# Side-chain replacements in a minibinder against a Mycena lectin

The target was the fucose-specific lectin from Mycena: MGDVAAVQITNGDSRVLFQDSTSNIVIARVTAPFLSGGTYIGIGPVVPAREVLPSTPIVAITANTATWTAIRIYFLSPANVLSEYIWAPGGFSGGPSCTRCLTAQGIVVQSGKVLYAMANTEFNQFRVGFVNAGQPTTISEAENLGGSWGVATYV

The starting design was a minibinder of 67 residues: MDEKLKQFFEIAESYGLPLDSDAKEVYRELFEKNGGDAKAFAQYLLDNIDEDQPEIKKALEEFMKKQ

This is the structural model for those sequences.
């Protein structure tokens, strides 16, 4: 099993994201802590394998809310492009055709170096840390602070 | 924007579904993935929602009735 990401809402209901045996990113629902009677239910596809680097890092974030309102996941495409899928109640969207997604910025990441993601309390500003392939001794951050993505490098 | 998708957004807002611009784009992309067919779109979402998502479920049920 490669990298795994997990997110939860305030009551411990959670989602676990990982690559299956054919390299699709999938999502499993975990209804509660297992010692409290929780189980995996409803494993479903998120990102098709053709869009995903085998053994990609996976980073995920969700709003700290009482119900599921939004999830974002970050990973590498086969060309090492920093990629994003976005969830709303009922489904995920993203991919190379998503012109609003971080994916469309064309950021080429040093292999395996998606480092973190975070959001503000309102879940409307996002920061994704990575190592830029062109600047391997630095940390870069893709930021969406209210409508569009930009990139900064910490030198 | 397709008139059926606009109708869905109006219904969903009436049930309190959080519809910021990112959510609207997710739904637009899923609507197109389902061929711009309102019934197919709604059924796709109904098949993929959890029991703890009552606002979207109610919106989809009302939307489906109007098709």
């Amino acid at each position: 099993m490669g990298d795994v990401a997990a997110v939860q809402i305030t009551n411990g209901d959670s989602r676990v994201l990982f690559q299956d045996s054919t390299s699709n990113i999938v999502i499993a629902r975990v209804t509660a802590p297992f010692l409290s009677g929780g189980t995996y239910i409803g494993i479903g596809p998120v990102v098709p394998a053709r869009e995903v680097l085998p053994s990609t890092p996976i980073v995920a974030i969700t709003a700290n809310t009482a119900t599921w309102t939004a999830i974002r996941i970050y990973f590498l495409s086969p060309a090492n492009v920093l990629s994003e899928y976005i969830w709303a109640p009922g489904g995920f969207s993203g991919g190379p055709s998503c012109t609003r997604c971080l994916t469309a910025q064309g950021i080429v990441v040093q292999s395996g170096k998606v480092l973190y993601a975070m959001a503000n309390t309102e879940f409307n500003q996002f920061r994704v840390g990575f190592v830029n392939a062109g600047q391997p001794t630095t940390i870069s951050e893709a930021e969406n602070l209210g409508g569009s993505w930009g990139v900064a490098t910490y030198v | 924007m397709d008139e059926k998708l606009k109708q869905f957004f109006e219904i969903a807002e009436s049930y309190g579904l959080p519809l910021d611009s990112d959510a609207k784009e997710v739904y637009r992309e899923l609507f197109e993935k389902n061929g711009g067919d309102a019934k197919a779109f709604a059924q796709y979402l109904l098949d993929n929602i959890d029991e703890d998502q009552p606002e979207i479920k109610k919106a989809l049920e009302e939307f489906m009735k109007k098709q």

The site centred on target residues I86 to S93, where two strands are joined by a short loop at P89 and G90. Small side chains there leave the backbone accessible, while the lectin's R15, R29, R72 and R100 supply positive charge nearby.

Binder helix 2 lay against this segment through V26, Y27, E29 and L30, while binder L17, L45 and I56 met the loop. Binder D22 and D50 formed salt bridges with the arginines.

All structures and outcomes here were computed, with designs judged at their predicted interfaces, and none was measured. Each mutant was compared with the working design, the best one up to that point.

## V26->S and E29->H

Binder V26 rested on target I86, A88 and S93, and binder E29 hydrogen-bonded to that serine. The pair of replacements was predicted to be strongly deleterious. The mutant could not be placed reliably on the lectin. Losing valine's nonpolar surface was a plausible cause, although histidine may also have contributed.

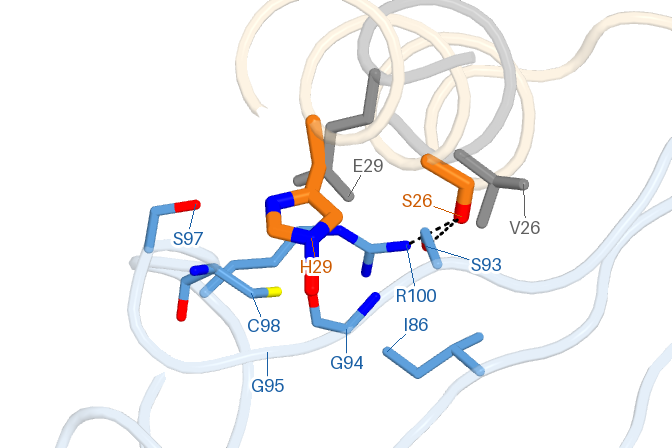
V26->S and E29->H near target I86, S93 and R100, with old side chains gray, new ones orange and target residues blue. Throughout, dashed lines are the polar contacts of just the one model drawn; some don't hold up in repeat predictions, and the text doesn't count them.

## E29->D

Binder E29, the partner of target S93, was shortened by one methylene. Computed binding went up, and this mutant became the working design. D29 kept both the hydrogen bond and the packing, while binder L17 left target P89. The shorter acid may have made the same bond with less flexibility to give up.

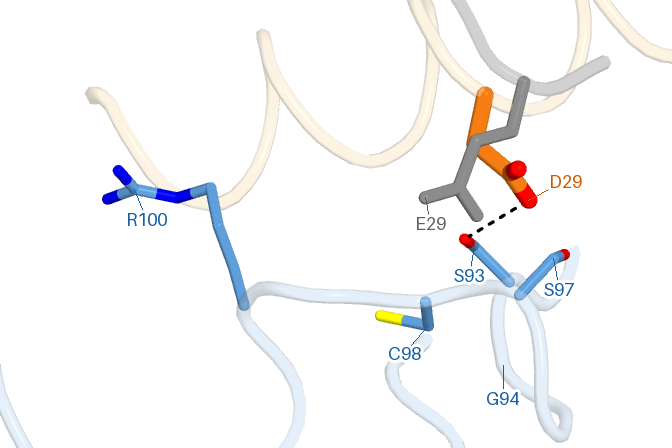
E29->D beside target S93, G94 and R100.

## D29->V and I56->N

Binder D29 bonded to target S93, and I56, in binder helix 4, leaned on target P89. The mutant was expected to be a much weaker binder. No dependable complex emerged. Valine cannot hydrogen-bond through its side chain, and asparagine is a polar partner for a proline ring, so either could have been responsible.

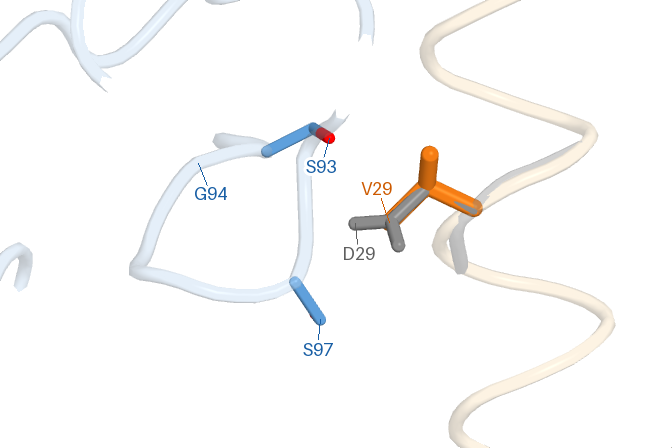
D29->V laid onto the earlier pose, near target S93, G94 and S97.

## Y27->F

Binder Y27 lay against target A88 and P89 and hydrogen-bonded to the proline's backbone. With phenylalanine, computed binding fell sharply. The binder's placement became uncertain. Since only the hydroxyl had been removed, that group probably helped to position the ring against the target loop.

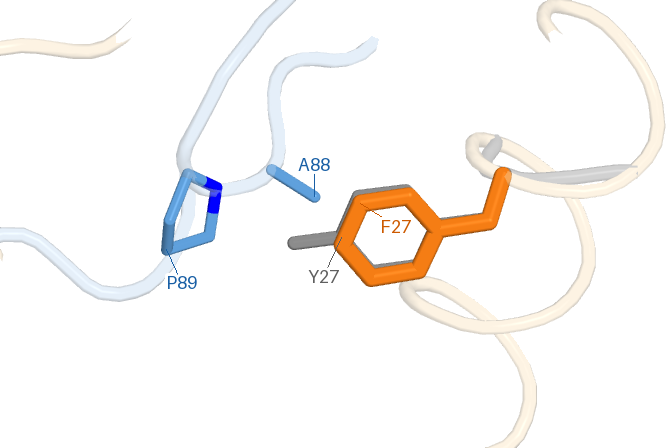
Y27->F overlaid on the earlier pose, beside target A88 and P89.

## V26->E and L45->M

Binder V26 covered target I86, A88 and S93, while L45, in binder helix 3, touched target G90. Together the replacements were predicted to be highly deleterious. No convincing binding mode remained. Burying a carboxylate on a largely nonpolar patch was a likely cost, but methionine's share could not be separated.

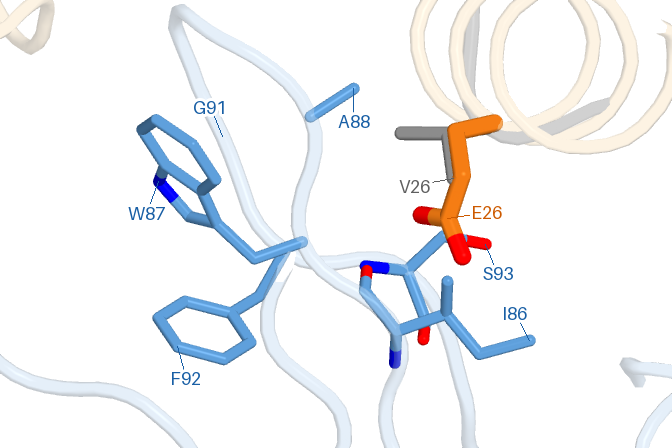
V26->E on the earlier pose, facing target I86, A88 and S93.

## L45->I and Q53->D

Binder L45 sat on target G90, and Q53, in a binder loop, grazed target W68, W87 and P89. Computed binding went down. I45 still reached G90, but D53 had no lasting partner. Elsewhere, binder I56 lost target P89, a loss that may have outweighed the new contact between binder P18 and target T69.

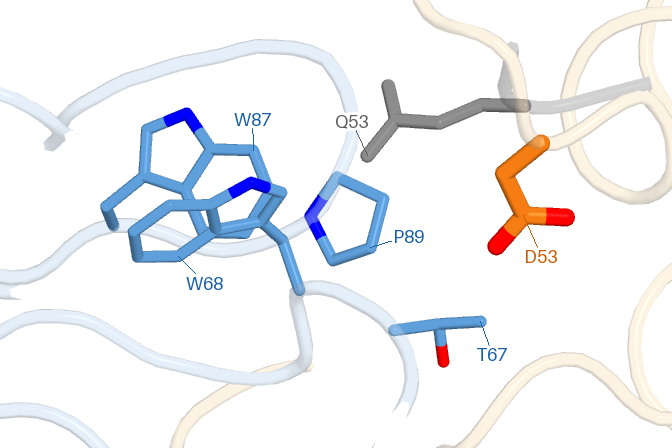
Q53->D near target W68, W87 and P89.

## Q53->K

Binder Q53, in light contact with target W68, W87 and P89, was replaced alone. Lysine was predicted to be deleterious. Yet K53 hydrogen-bonded to the backbone of target W68, and binder D52 no longer sat near the like charge of target D13. Both changes looked favorable, so the contacts did not explain the result.

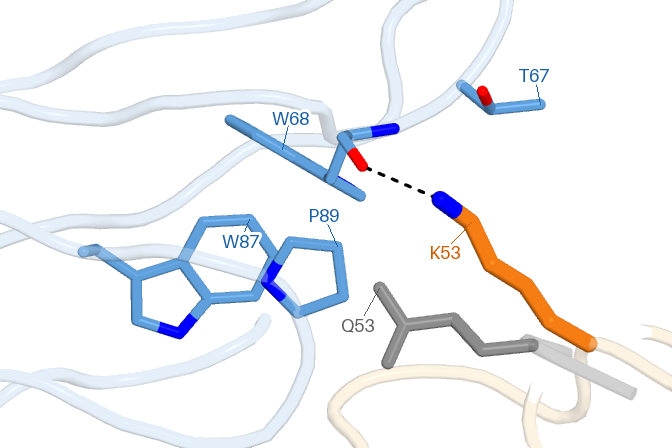
Q53->K beside target T67, W68 and W87.

## V26->Y and L46->F

Binder V26 fitted against target I86, A88 and S93, whereas L46, in binder helix 3, had no consistent target contact. A far weaker binder was expected from this pair. The modelled complex was unreliable. Tyrosine may have been too bulky for the valine's place, or phenylalanine may have disturbed the binder's own packing.

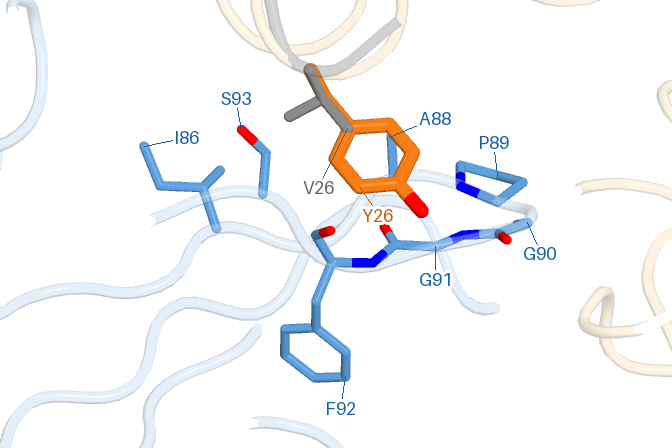
V26->Y superimposed on the earlier pose, by target I86, A88 and S93.

## K33->A and L45->F

K33, in binder helix 2, hydrogen-bonded to the backbone of target G94, and binder L45 met target G90. Computed binding dropped steeply. The mutant had no well-defined position on the lectin. Alanine could not make lysine's bond, and an aromatic ring may have crowded the target loop.

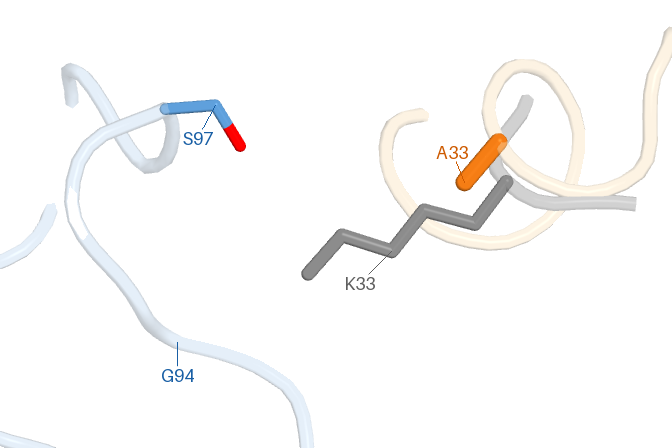
K33->A on the earlier pose, near target G94 and S97.

## L45->I and I49->M

Binder L45 rested on target G90, which binder loop residue I49 only brushed. The mutant was expected to be a weaker binder. Both new side chains kept those contacts, and binder L17 and Q53 gained contacts with the target loop. However, binder Y27 lost target A88 and binder L30 lost target G91, suggesting that helix 2 was less well seated.

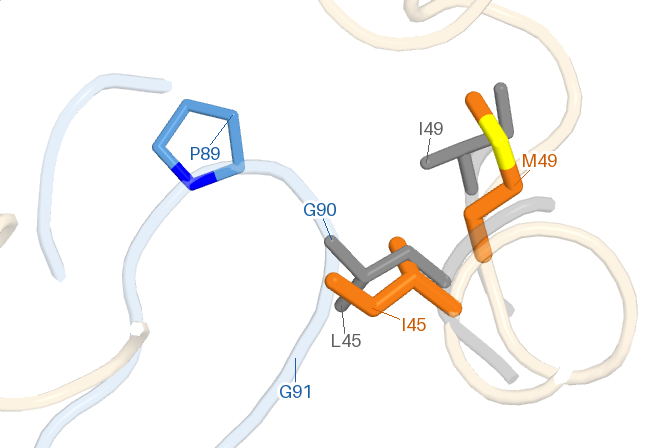
L45->I and I49->M beside target P89, G90 and G91.

## E25->D and I49->G

E25, in binder helix 2, lay against target R100 in a salt bridge, and binder I49 skimmed target G90. The pair was predicted to be beneficial, and both replacements joined D29 in the working design.

D25 kept the salt bridge, and G49 lay at the fringe of target R29 and G90. Binder L17 and P18 gained packing on target P89, and P18 also on target T69. Meanwhile, target S93 lost its contact with binder V26 and its hydrogen bond with binder D29. A shorter acid or a more flexible loop may have let the binder settle differently.

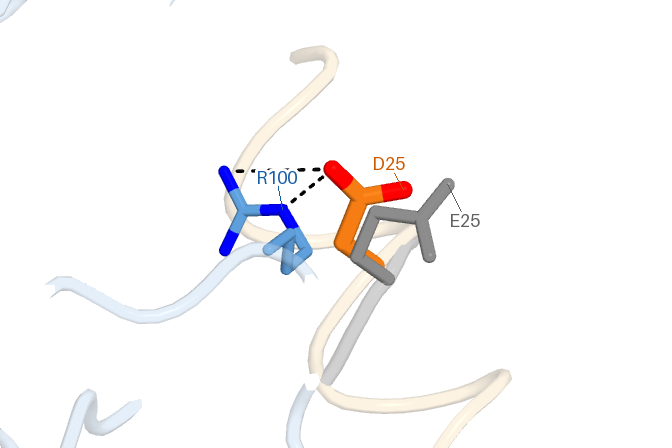
E25->D beside target R100.

## D25->S and Y27->R

Binder D25 paired with target R100, while binder Y27 covered target A88 and P89 and bonded to the latter's backbone. The replacements were predicted to be severely deleterious. No trustworthy arrangement was found. Besides losing the ring, the binder became more positive, which probably suited an arginine-rich site poorly.

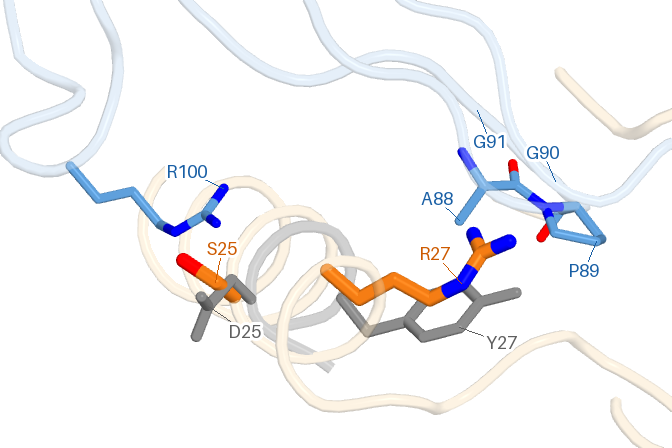
D25->S and Y27->R on the earlier pose, near target A88, P89 and R100.

## D29->Y and L30->F

Binder D29 touched target S93, and binder L30 lay over target G91 and S93. Computed binding went down greatly. The model left the binder's position unresolved. Two aromatic rings may have been too much bulk where the helix ran close to the target strand.

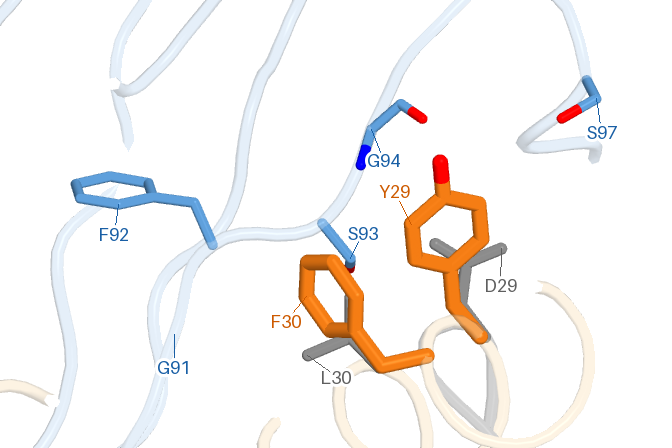
D29->Y and L30->F overlaid on the earlier pose, along target G91, F92 and S93.

## L17->Y and D22->E

Binder loop residue L17 contacted target P89, and D22, in binder helix 2, formed a salt bridge with target R72. The mutant was expected to bind much more weakly. It gave no credible complex. Charge was conserved, so the acid's extra reach or the tyrosine's size may have been at fault.

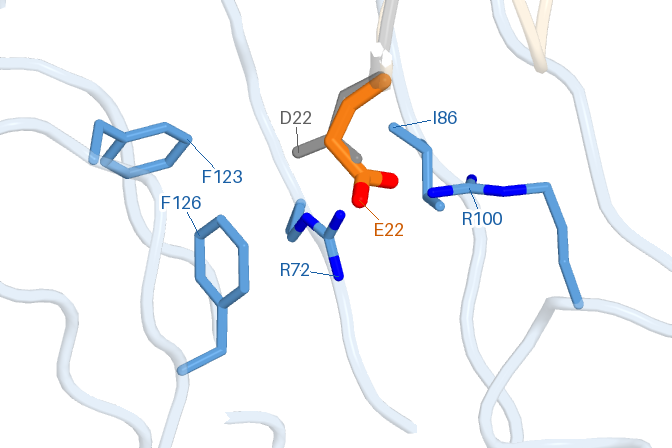
D22->E on the earlier pose, near target R72, R100 and F126.

## D22->Y and Q53->M

Binder D22 paired with target R72, and binder Q53 now rested on target W68. These replacements were predicted to be strongly deleterious. Y22 lay against target R72 and F126, and M53 against target P89. The new packing apparently did not repay the lost salt bridge. Binder L30 also left target G91, and binder R28 approached the like charge of target R100.

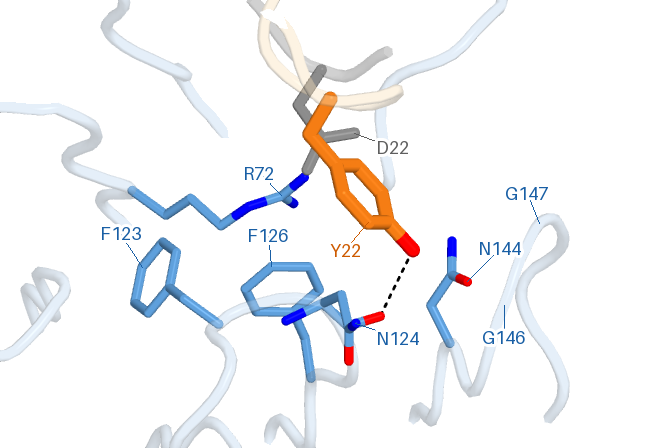
D22->Y beside target R72 and F126.

## D50->Y and Q53->D

Binder loop residue D50 bridged to target R15 and R29, while binder Q53 touched target W68. Computed binding fell a long way. The binding mode became doubtful. Removing the acid shared by those arginines was a plausible cause, although D53 had also appeared in an earlier mutant with weaker predicted binding.

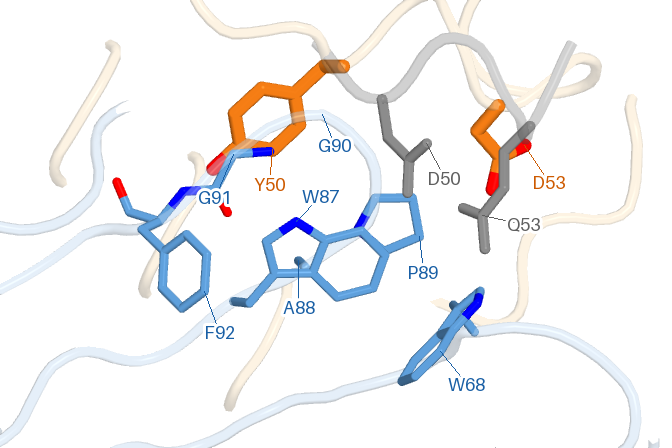
D50->Y and Q53->D on the earlier pose, near target W68, W87 and P89.

## D25->E and Y27->L

Binder D25 held target R100, and binder Y27 met target A88 and P89, including the proline's backbone. The result was expected to be a far weaker binder. Its placement could not be trusted. Glutamate had already supported a salt bridge at position 25, so the loss of tyrosine was the likelier main cause.

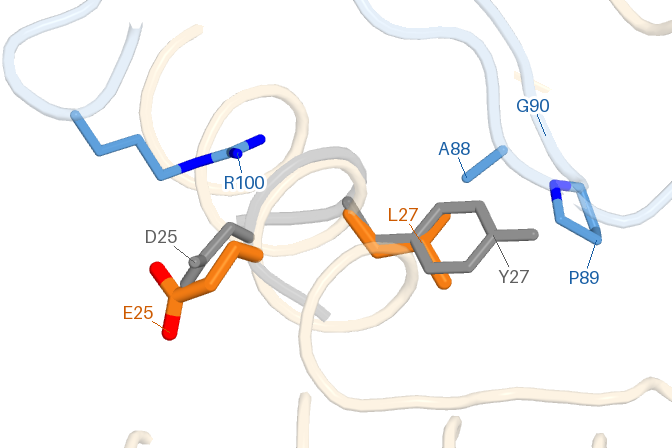
D25->E and Y27->L near target A88, P89 and R100.

## E51->L and I56->F

Binder loop residue E51 made only glancing contact with target R29, and binder I56 leaned on target P89. Computed binding went up, and both replacements entered the working design.

L51 had no regular target partner, whereas F56 covered target P89 and G90. Binder Y27 gained target G90, binder D50 gained target W87, and binder D29 recovered its hydrogen bond to target S93. Binder L17 and P18 lost their packing. The broader ring may have fitted the target loop better, but neither replacement was tested alone.

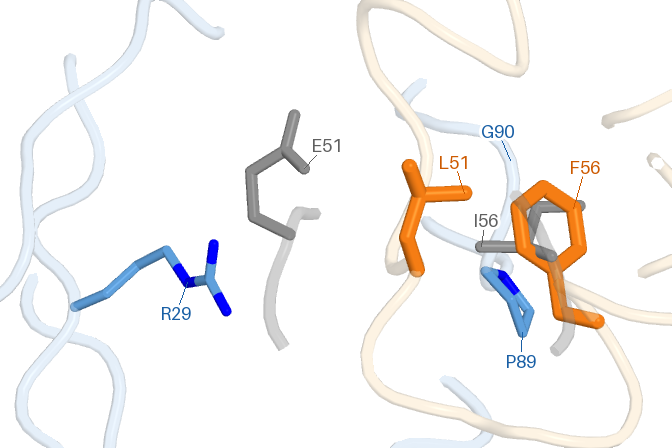
E51->L and I56->F near target R29, P89 and G90.

## The resulting design

The best design overall carried E25->D, E29->D, I49->G, E51->L and I56->F: MDEKLKQFFEIAESYGLPLDSDAKDVYRDLFEKNGGDAKAFAQYLLDNGDLDQPEFKKALEEFMKKQ

It was expected to be a much stronger binder than the starting design, and its interface was predicted with confidence.

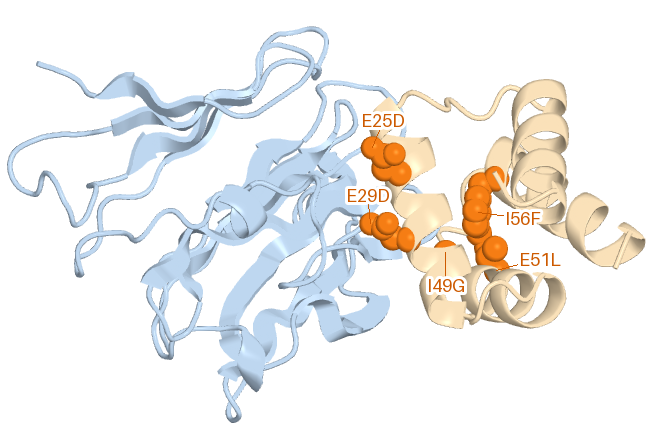
The whole final complex, with the target pale blue, the binder pale orange and side chains that differ from the start as orange spheres.

## What this lectin wants from a binder

The predictions favored a helix fitted closely to target I86 through S93. Binder V26 supplied a small nonpolar side chain for target I86 and A88, and binder L30 covered target G91. Binder position 27 favored tyrosine even over phenylalanine, although its hydrogen bond to target P89 was absent from the final model. Around the target loop, the preferred binder combined L45 and F56 with G49 and L51.

The predictions also favored short acids facing the lectin's arginines: binder D22 at target R72, and binder D25 and D29 at target R100, with D29 also bonding to target S93. In the final model, binder D52 paired with target R29, while binder D50 lay on target W87 and bonded backbone to backbone with target P89. Binder K33 and Q53 reached the backbones of target G94 and W68, respectively.

On the binder, the predictions argued against losing Y27 or placing lysine at 53. Paired replacements, where blame was less certain, also argued against polar or bulky residues at 26, aromatic rings at 29 and 30, exchanging L45, and removing the acids at 22, 25 or 50. Added contacts alone did not ensure better computed binding, and the favored designs all kept helix 2 seated and acids facing the arginines.